The target is a nucleotidyltransferase from Bacillota.

Target sequence: MNFGLPEHILQAILKELKKRENITRAVIFGSRAANNYQYNSDIDLAVYCEGKLPSGLWVDLDEAAGIYKVDLVDMDSHLDEKLRRRIEEQGVEIYRRR

Starting minibinder sequence: SKEEIKRTIRILLTALPEDFRYRRELIRLIKENGAGPESYYGRELKITEEDIDMAQKAILDLQHILAQQ

A model of the two together, with the target as the first chain:
């Protein structure tokens, strides 16, 4: 499943996630996870981290995503409970450490 | 024409990375300065995002048209 993304974009995102040892898990959520996206829909990405979100992660992900914008959510921050529940219920895991 | 479509895609793909770099810089400056949406940086960000959205949609629509031929 490529969430309506070119394979090289998805792989570039995965490569950036793998570079950070403290990222334990990542999910795509929103329209791309629900298969209800436009061609130019943003990439809604949630990450789970041990400790703080890695420095520079959003910039590196946004650059890796080419022509697509990345909306990054830190699941370990203070987060609206409705959004957290939506991500946990609708999110599709793309990365898990080890 | 098919050739005009390909040329348009190339022009858009060439210009778009600079817009994304500018967008990232504006986002950083807004955070650092506590700027609101009506500030200079906020208005520049809105314009830049509109330009990116327009170019992105054009590229993807044109690529879709080419793929149907």
């Amino acid at each position: 499943m490529n969430f309506g993304l070119p394979e090289h974009i998805l792989q570039a995102i995965l490569k950036e996630l793998k570079k950070r040892e403290n990222i334990t898990r990542a999910v795509i959520f929103g329209s791309r996870a629900a298969n209800n996206y436009q061609y130019n829909s943003d990439i809604d990405l949630a990450v789970y981290c041990e400790g703080k979100l890695p420095s520079g992660l959003w910039v590196d992900l946004d650059e890796a995503a080419g022509i697509y914008k990345v909306d990054l959510v830190d699941m370990d921050s203070h987060l609206d409970e409705k959004l957290r529940r939506r991500i946990e219920e609708q999110g599709v895991e793309i990365y898990r450490r080890r | 024409s098919k050739e005009e479509i390909k040329r348009t895609i190339r022009i858009l793909l060439t210009a778009l990375p600079e817009d994304f770099r500018y967008r990232r810089e504006l986002i950083r400056l807004i955070k650092e300065n506590g700027a609101g949406p009506e500030s200079y940086y906020g208005r520049e960000l809105k314009i830049t995002e509109e330009d990116i959205d327009m170019a992105q949609k054009a590229i993807l629509d044109l690529q879709h048209i080419l793929a149907q031929q």

Every structure and every effect on binding here comes from a computational prediction of the complex, and none is measured.

## Candidate 1

We begin with two substitutions in the binder's first helix, Phe20Tyr and Arg24His, which score far below the starting sequence. Originally, Phe20 rests against the target's Ile67, Tyr68 and Lys69, while Arg24 forms a salt bridge with target Asp62. Histidine is shorter and mostly neutral, so it may lose that bridge, but the candidate cannot be placed reliably, and either change could be responsible.

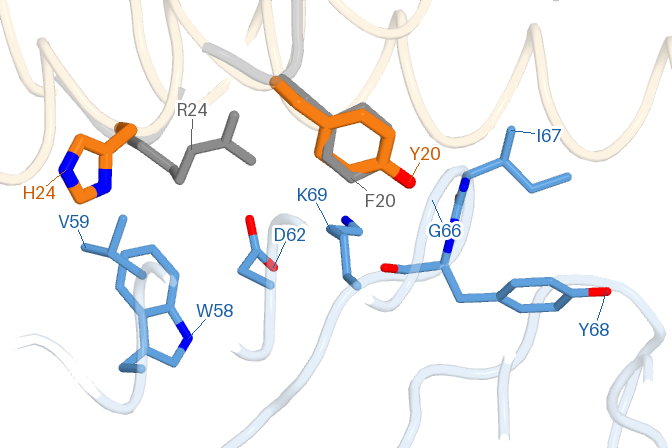
Phe20Tyr and Arg24His are overlaid on the earlier pose, with old side chains gray, new ones orange, and target residues, including Asp62 and Ile67, blue. In every panel, a dashed line is a polar contact in that particular model; the text goes by what most predictions agree on, which may be fewer bonds.

## Candidate 2

Leu16Asp with Ile27Ala is predicted to weaken binding greatly. In the parent sequence, our best design so far, these first-helix residues touch target Ile67 and Trp58, respectively. No dependable pose emerges, though adding charge at one hydrophobic contact and trimming another could both be costly.

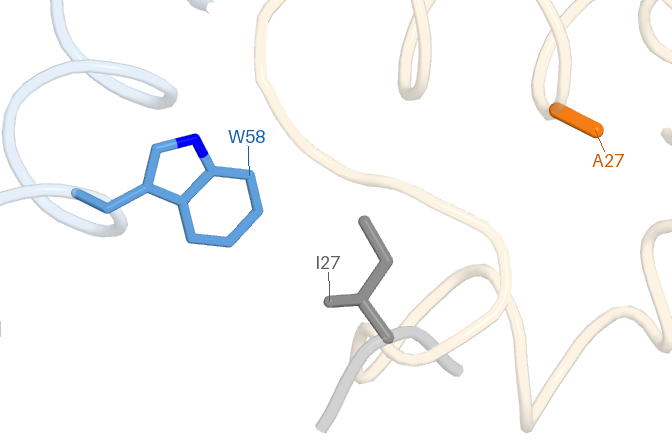
Ile27Ala is overlaid on the earlier pose beside target Trp58.

## Candidate 3

Next, Arg21Glu scores far below the parent sequence. Arg21, on the first helix, has no consistent contact with the target, and the candidate's placement is uncertain. The contacts don't explain this one.

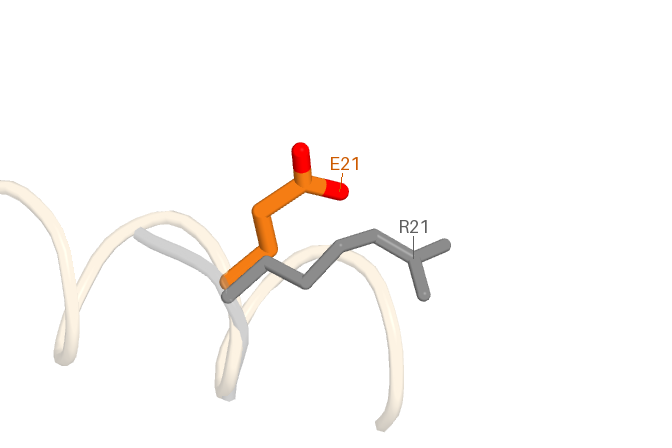
Arg21Glu is overlaid on the earlier pose, with no target residue close enough to draw.

## Candidate 4

With Phe20Asn, predicted binding weakens sharply. The aromatic ring that lies along the target loop from Ile67 to Lys69 gives way to a small polar amide. We get no trustworthy pose, but lost hydrophobic packing is a reasonable inference.

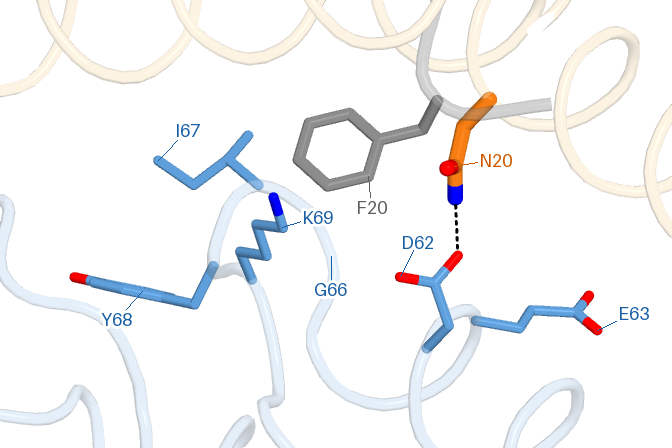
Phe20Asn appears with target Asp62, Glu63 and Gly66 through Lys69.

## Candidate 5

Tyr22Arg scores above the parent sequence, and we carry it forward. Neither side chain makes steady contact with the target from this first-helix position. Elsewhere, binder Ile52 now meets target Lys69, so the benefit may be indirect.

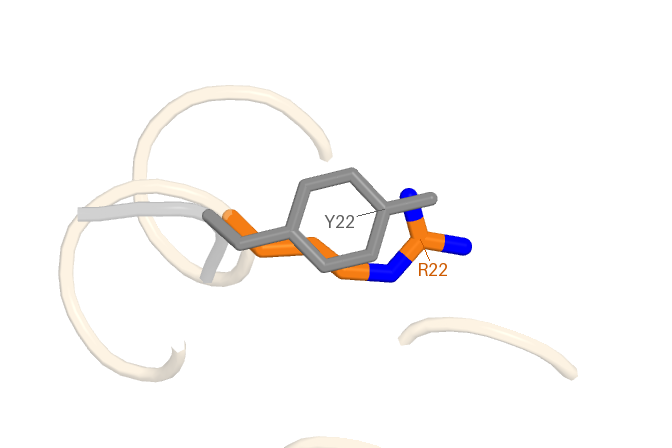
Tyr22Arg is shown with no target residue near enough to include.

## Candidate 6

Together, Leu16Phe and Gln56Ala score far below the new parent sequence. Both original residues touch target Ile67, and Gln56, on the second helix, also hydrogen-bonds to its backbone. Alanine's side chain cannot make that bond, and phenylalanine may crowd the site, but the pose is unresolved and we can't separate the two.

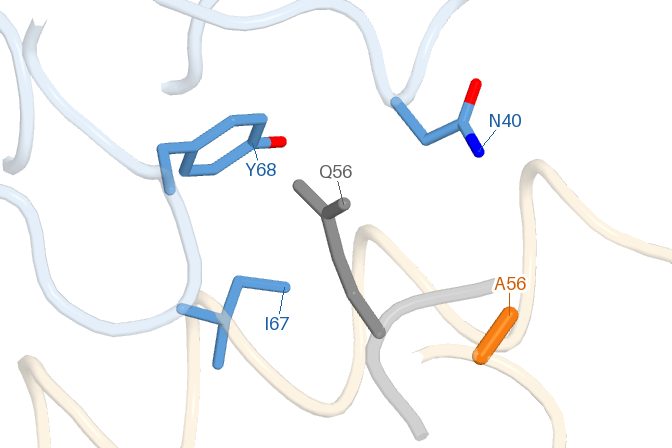
Gln56Ala is overlaid on the earlier pose near target Asn40, Ile67 and Tyr68.

## Candidate 7

Glu49Gln, in the second helix, is predicted to weaken binding substantially. Glu49 only grazes target Lys69, and the candidate has no reliable placement. Removing the negative charge might cost some attraction, although so faint a contact explains little.

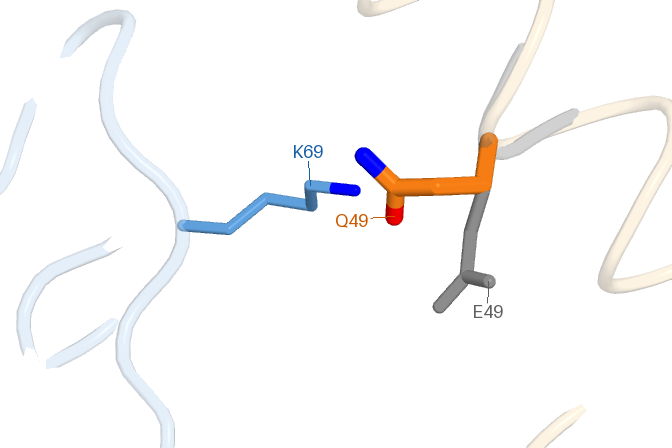
Glu49Gln is overlaid on the earlier pose beside target Lys69.

## Candidate 8

Ile52Val scores far above the parent sequence and joins Tyr22Arg in the design. On the second helix, isoleucine leans on target Lys69, whereas valine, one carbon smaller, just brushes target Asp62.

Notice that the binder shifts on the target. Its Phe20 leaves target Asp62 and Ile67 for Glu63, and its Leu16 also loses contact with Ile67. Meanwhile, binder Arg23 settles against target Trp58, and binder Arg24 gains a salt bridge to target Asp60. The smaller side chain plausibly permits a pose that better matches these arginines to the acidic target helix.

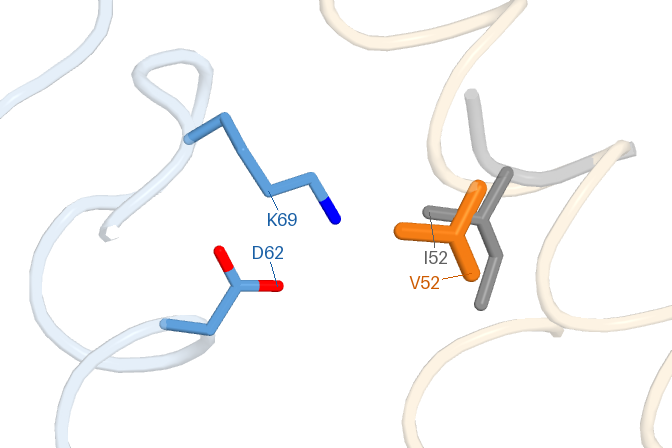
Ile52Val appears near target Asp62 and Lys69, with the old binder overlaid on the new pose.

## Candidate 9

Combining Arg23Ser and Gln56Arg weakens predicted binding greatly. In the parent sequence, Arg23 lies against target Trp58 and pairs with Asp62, despite the like charge of Lys69 nearby. Binder Gln56 now hydrogen-bonds to the backbone of target Gly66. Serine would probably forfeit both the packing and the salt bridge, but no clear pose results, and neither substitution is isolated.

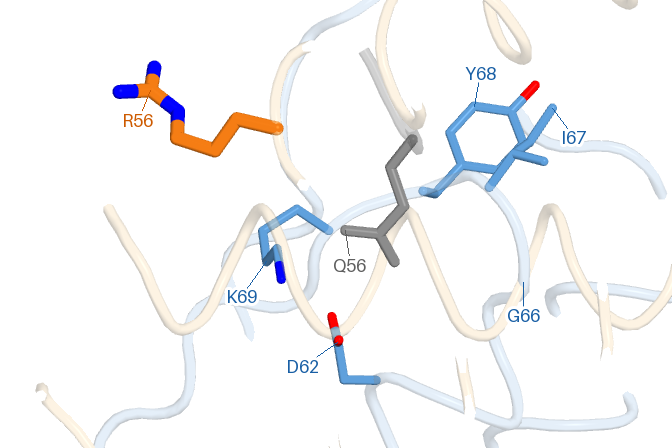
Gln56Arg is overlaid on the earlier pose among target Asp62 and Gly66 through Lys69.

## Candidate 10

Leu60Ile scores far below the parent sequence. From the second helix, Leu60 nestles among the target's Asn40, Ile67 and Tyr68. Isoleucine is the same size but branches nearer the backbone, so although its placement is uncertain, the result suggests that shape matters here.

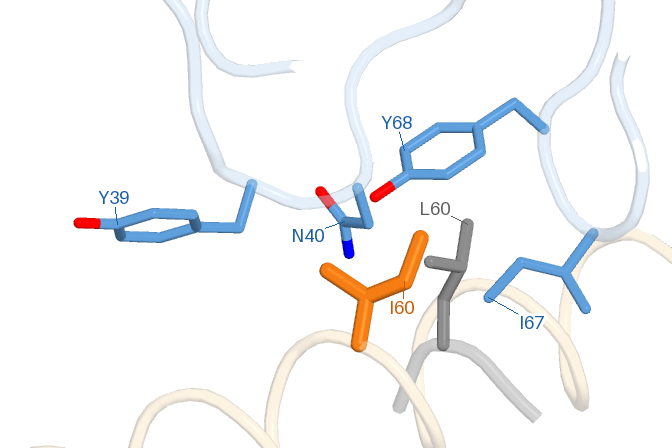
Leu60Ile appears with target Tyr39, Asn40, Ile67 and Tyr68.

## Candidate 11

For Glu49Ile, the prediction is much weaker binding. Glu49 now only skims target Trp58, and the candidate yields no convincing pose, leaving the loss unexplained by contacts.

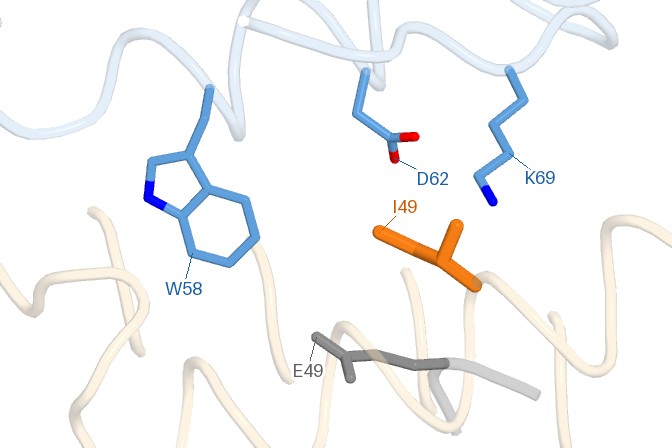
Glu49Ile is shown with target Trp58, Asp62 and Lys69.

## Candidate 12

Phe20Arg scores below the parent sequence. Arginine keeps the packing against target Glu63 and adds a salt bridge to Asp62, along with hydrogen bonds to the backbones of Asp62 and Gly66. Polar groups must shed water to make such contacts, and perhaps these don't repay that cost.

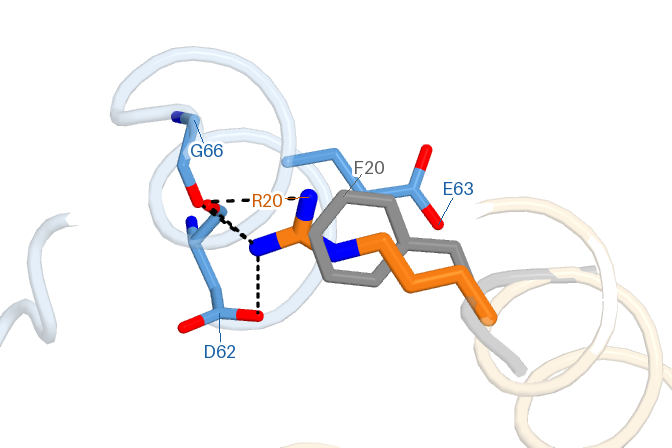
Phe20Arg appears beside target Asp62, Glu63 and Gly66.

## Candidate 13

Leu13Tyr is predicted to weaken binding severely. Leu13, on the first helix, scarcely reaches target Ile67. A bulkier ring might disturb the binder's own packing, but without a credible pose that remains a guess.

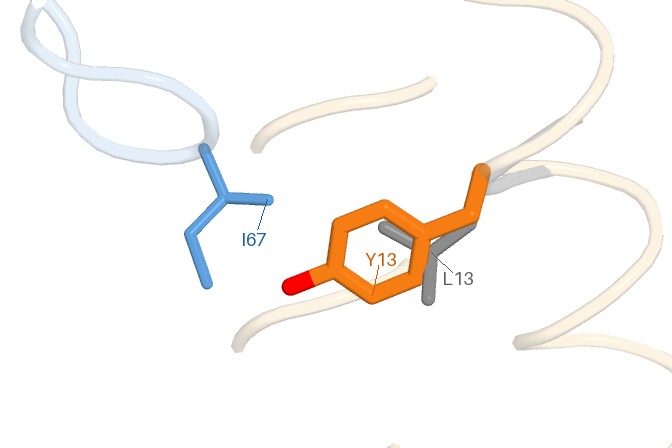
Leu13Tyr is shown beside target Ile67.

## Candidate 14

Gln56Lys scores far below the parent sequence. Glutamine bonds to the backbone of target Gly66 and rests against Ile67 and Lys69. The candidate's position is unsettled, but positive charge alone is apparently insufficient here.

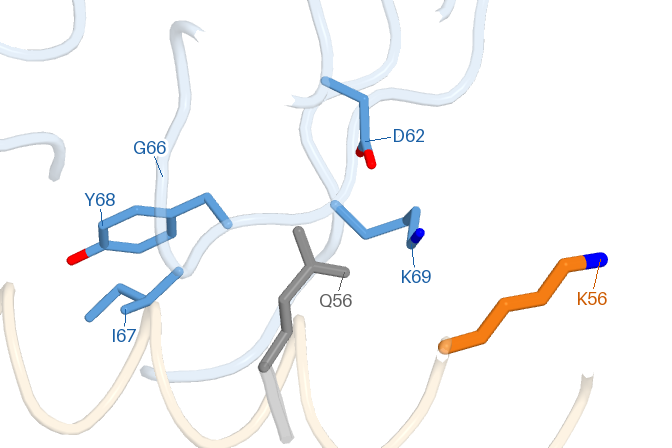
Gln56Lys is overlaid on the earlier pose near target Asp62 and Gly66 through Lys69.

## Candidate 15

Asp61Pro brings a large drop in predicted binding. Asp61 touches and hydrogen-bonds to target Tyr39. Proline cannot supply that bond and tends to disrupt helices, so either effect could explain why this second-helix substitution leaves no well-defined complex.

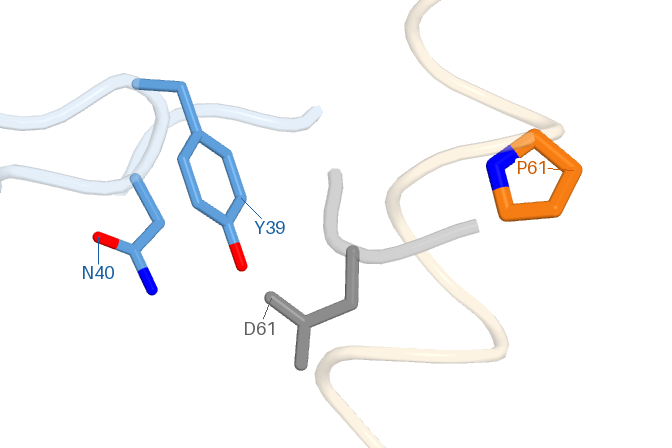
Asp61Pro is overlaid on the earlier pose beside target Tyr39 and Asn40.

## Candidate 16

With Gln56Tyr, the candidate scores far below the parent sequence. Its pose is unreliable, but a rigid ring may be unable to follow the target loop and reach the Gly66 backbone as glutamine does.

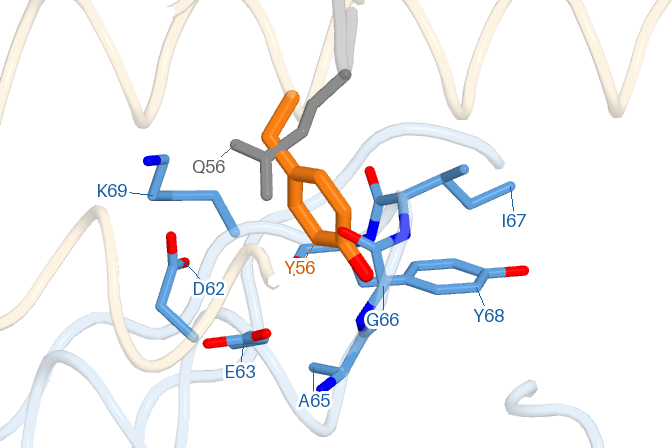
Gln56Tyr is overlaid on the earlier pose near target residues including Asp62, Gly66 and Ile67.

## Candidate 17

Phe20Tyr plus Ile27Gln is predicted to weaken binding markedly. Tyrosine retains the contact with target Glu63 and adds a hydrogen bond to the Gly66 backbone, while binder Arg23 gains a salt bridge to Glu63. Binder residue 27 grazes target Val59 before and after. Both positions become more polar, which may be unfavorable, but the contacts don't account for the loss.

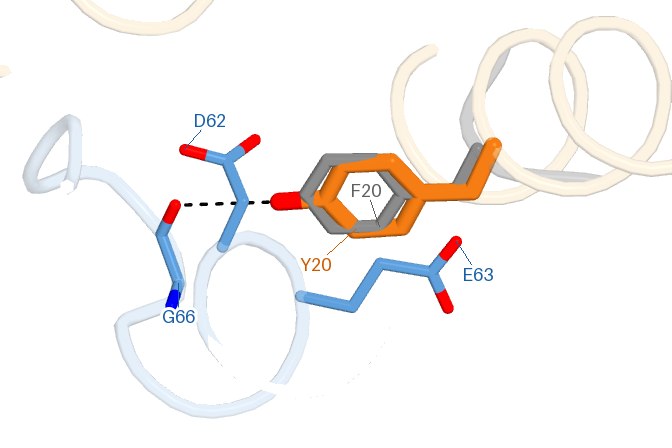
Phe20Tyr appears with target Asp62, Glu63 and Gly66.

## Candidate 18

Ile27Thr scores below the parent sequence. The light touch on target Val59 disappears, although binder Phe20 and Arg23 gain packing against target Gly66 and Asp62, respectively. A larger, nonpolar side chain seems to suit this edge of the interface.

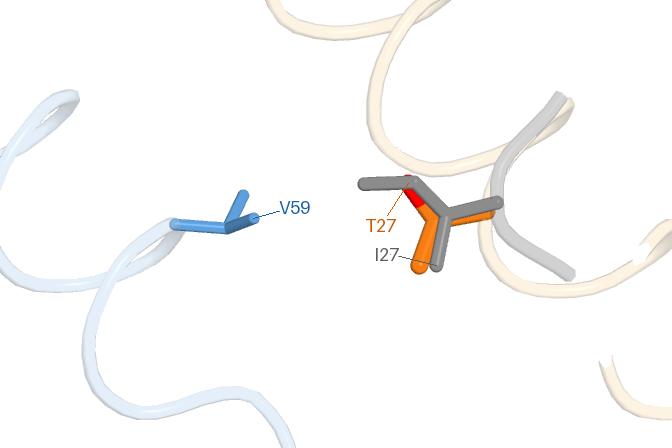
Ile27Thr is shown beside target Val59.

## Candidate 19

Glu49Gln with Gln56Arg is predicted to strengthen binding, and we keep both. Binder residue 49 still only skims target Trp58. Arg56 preserves glutamine's bond to the target's Gly66 backbone, adds bonds to the backbones of Asp62 and Tyr68, forms a salt bridge with Asp62, and lies against Ile67 and Tyr68. Elsewhere, binder Leu60 gains contact with target Tyr39, and binder Asp53 loses its salt bridge to target Lys69.

Arginine's broad, flat tip can donate hydrogen bonds to widely spaced partners, which may distinguish it from lysine. Still, we can't credit either substitution alone. Recall that Glu49Gln scores far below its parent sequence before the pose shifts, as does Gln56Arg when paired with Arg23Ser, so context appears to matter.

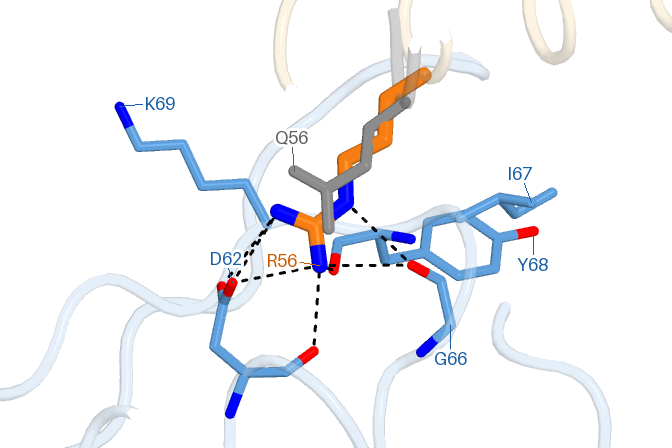
Gln56Arg appears among target Asp62 and Gly66 through Lys69.

## What the predictions favor

Candidate 19 is the best design overall. It carries Tyr22Arg, Glu49Gln, Ile52Val and Gln56Arg, scores far above the start, and has a confidently predicted interface.

Final sequence: SKEEIKRTIRILLTALPEDFRRRRELIRLIKENGAGPESYYGRELKITQEDVDMARKAILDLQHILAQQ

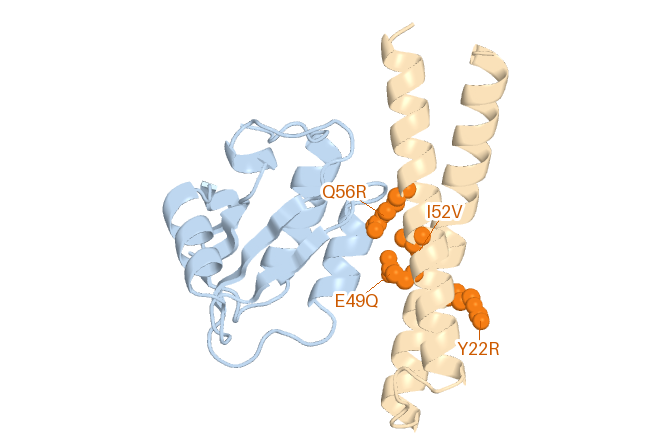
The final complex shows the target in pale blue and the binder in pale orange, with side chains that differ from the start as orange spheres.

So what does this target want? Against its acidic helix, the predictions favor arginines flanked by hydrophobic side chains. Binder Arg23 pairs with target Asp62 and Glu63 while resting on Trp58, and binder Arg24 pairs with Asp60 and Glu63. Beside them, Phe20 and Ile27 cover target Glu63 and Val59, respectively.

At the target's loops, they favor nonpolar packing around Ile67, supplied by binder Leu16, Ile59 and Leu60, and hydrogen bonds to the backbone, supplied by Arg56 in a design that also has Gln49. Binder Asp61 and His64 engage target Tyr39. Away from the main contacts, the binder's small Val52 and its Arg22 seem to help indirectly.

The predictions argue against polar replacements at binder positions 20 and 27, lysine or tyrosine at 56, isoleucine at 49 or 60, and proline at 61. They also disfavor tyrosine at 13 and glutamate at 21, where there is little or no contact to lose. Above all, they favor charge matched with shape, since extra polar bonds can accompany weaker predicted binding.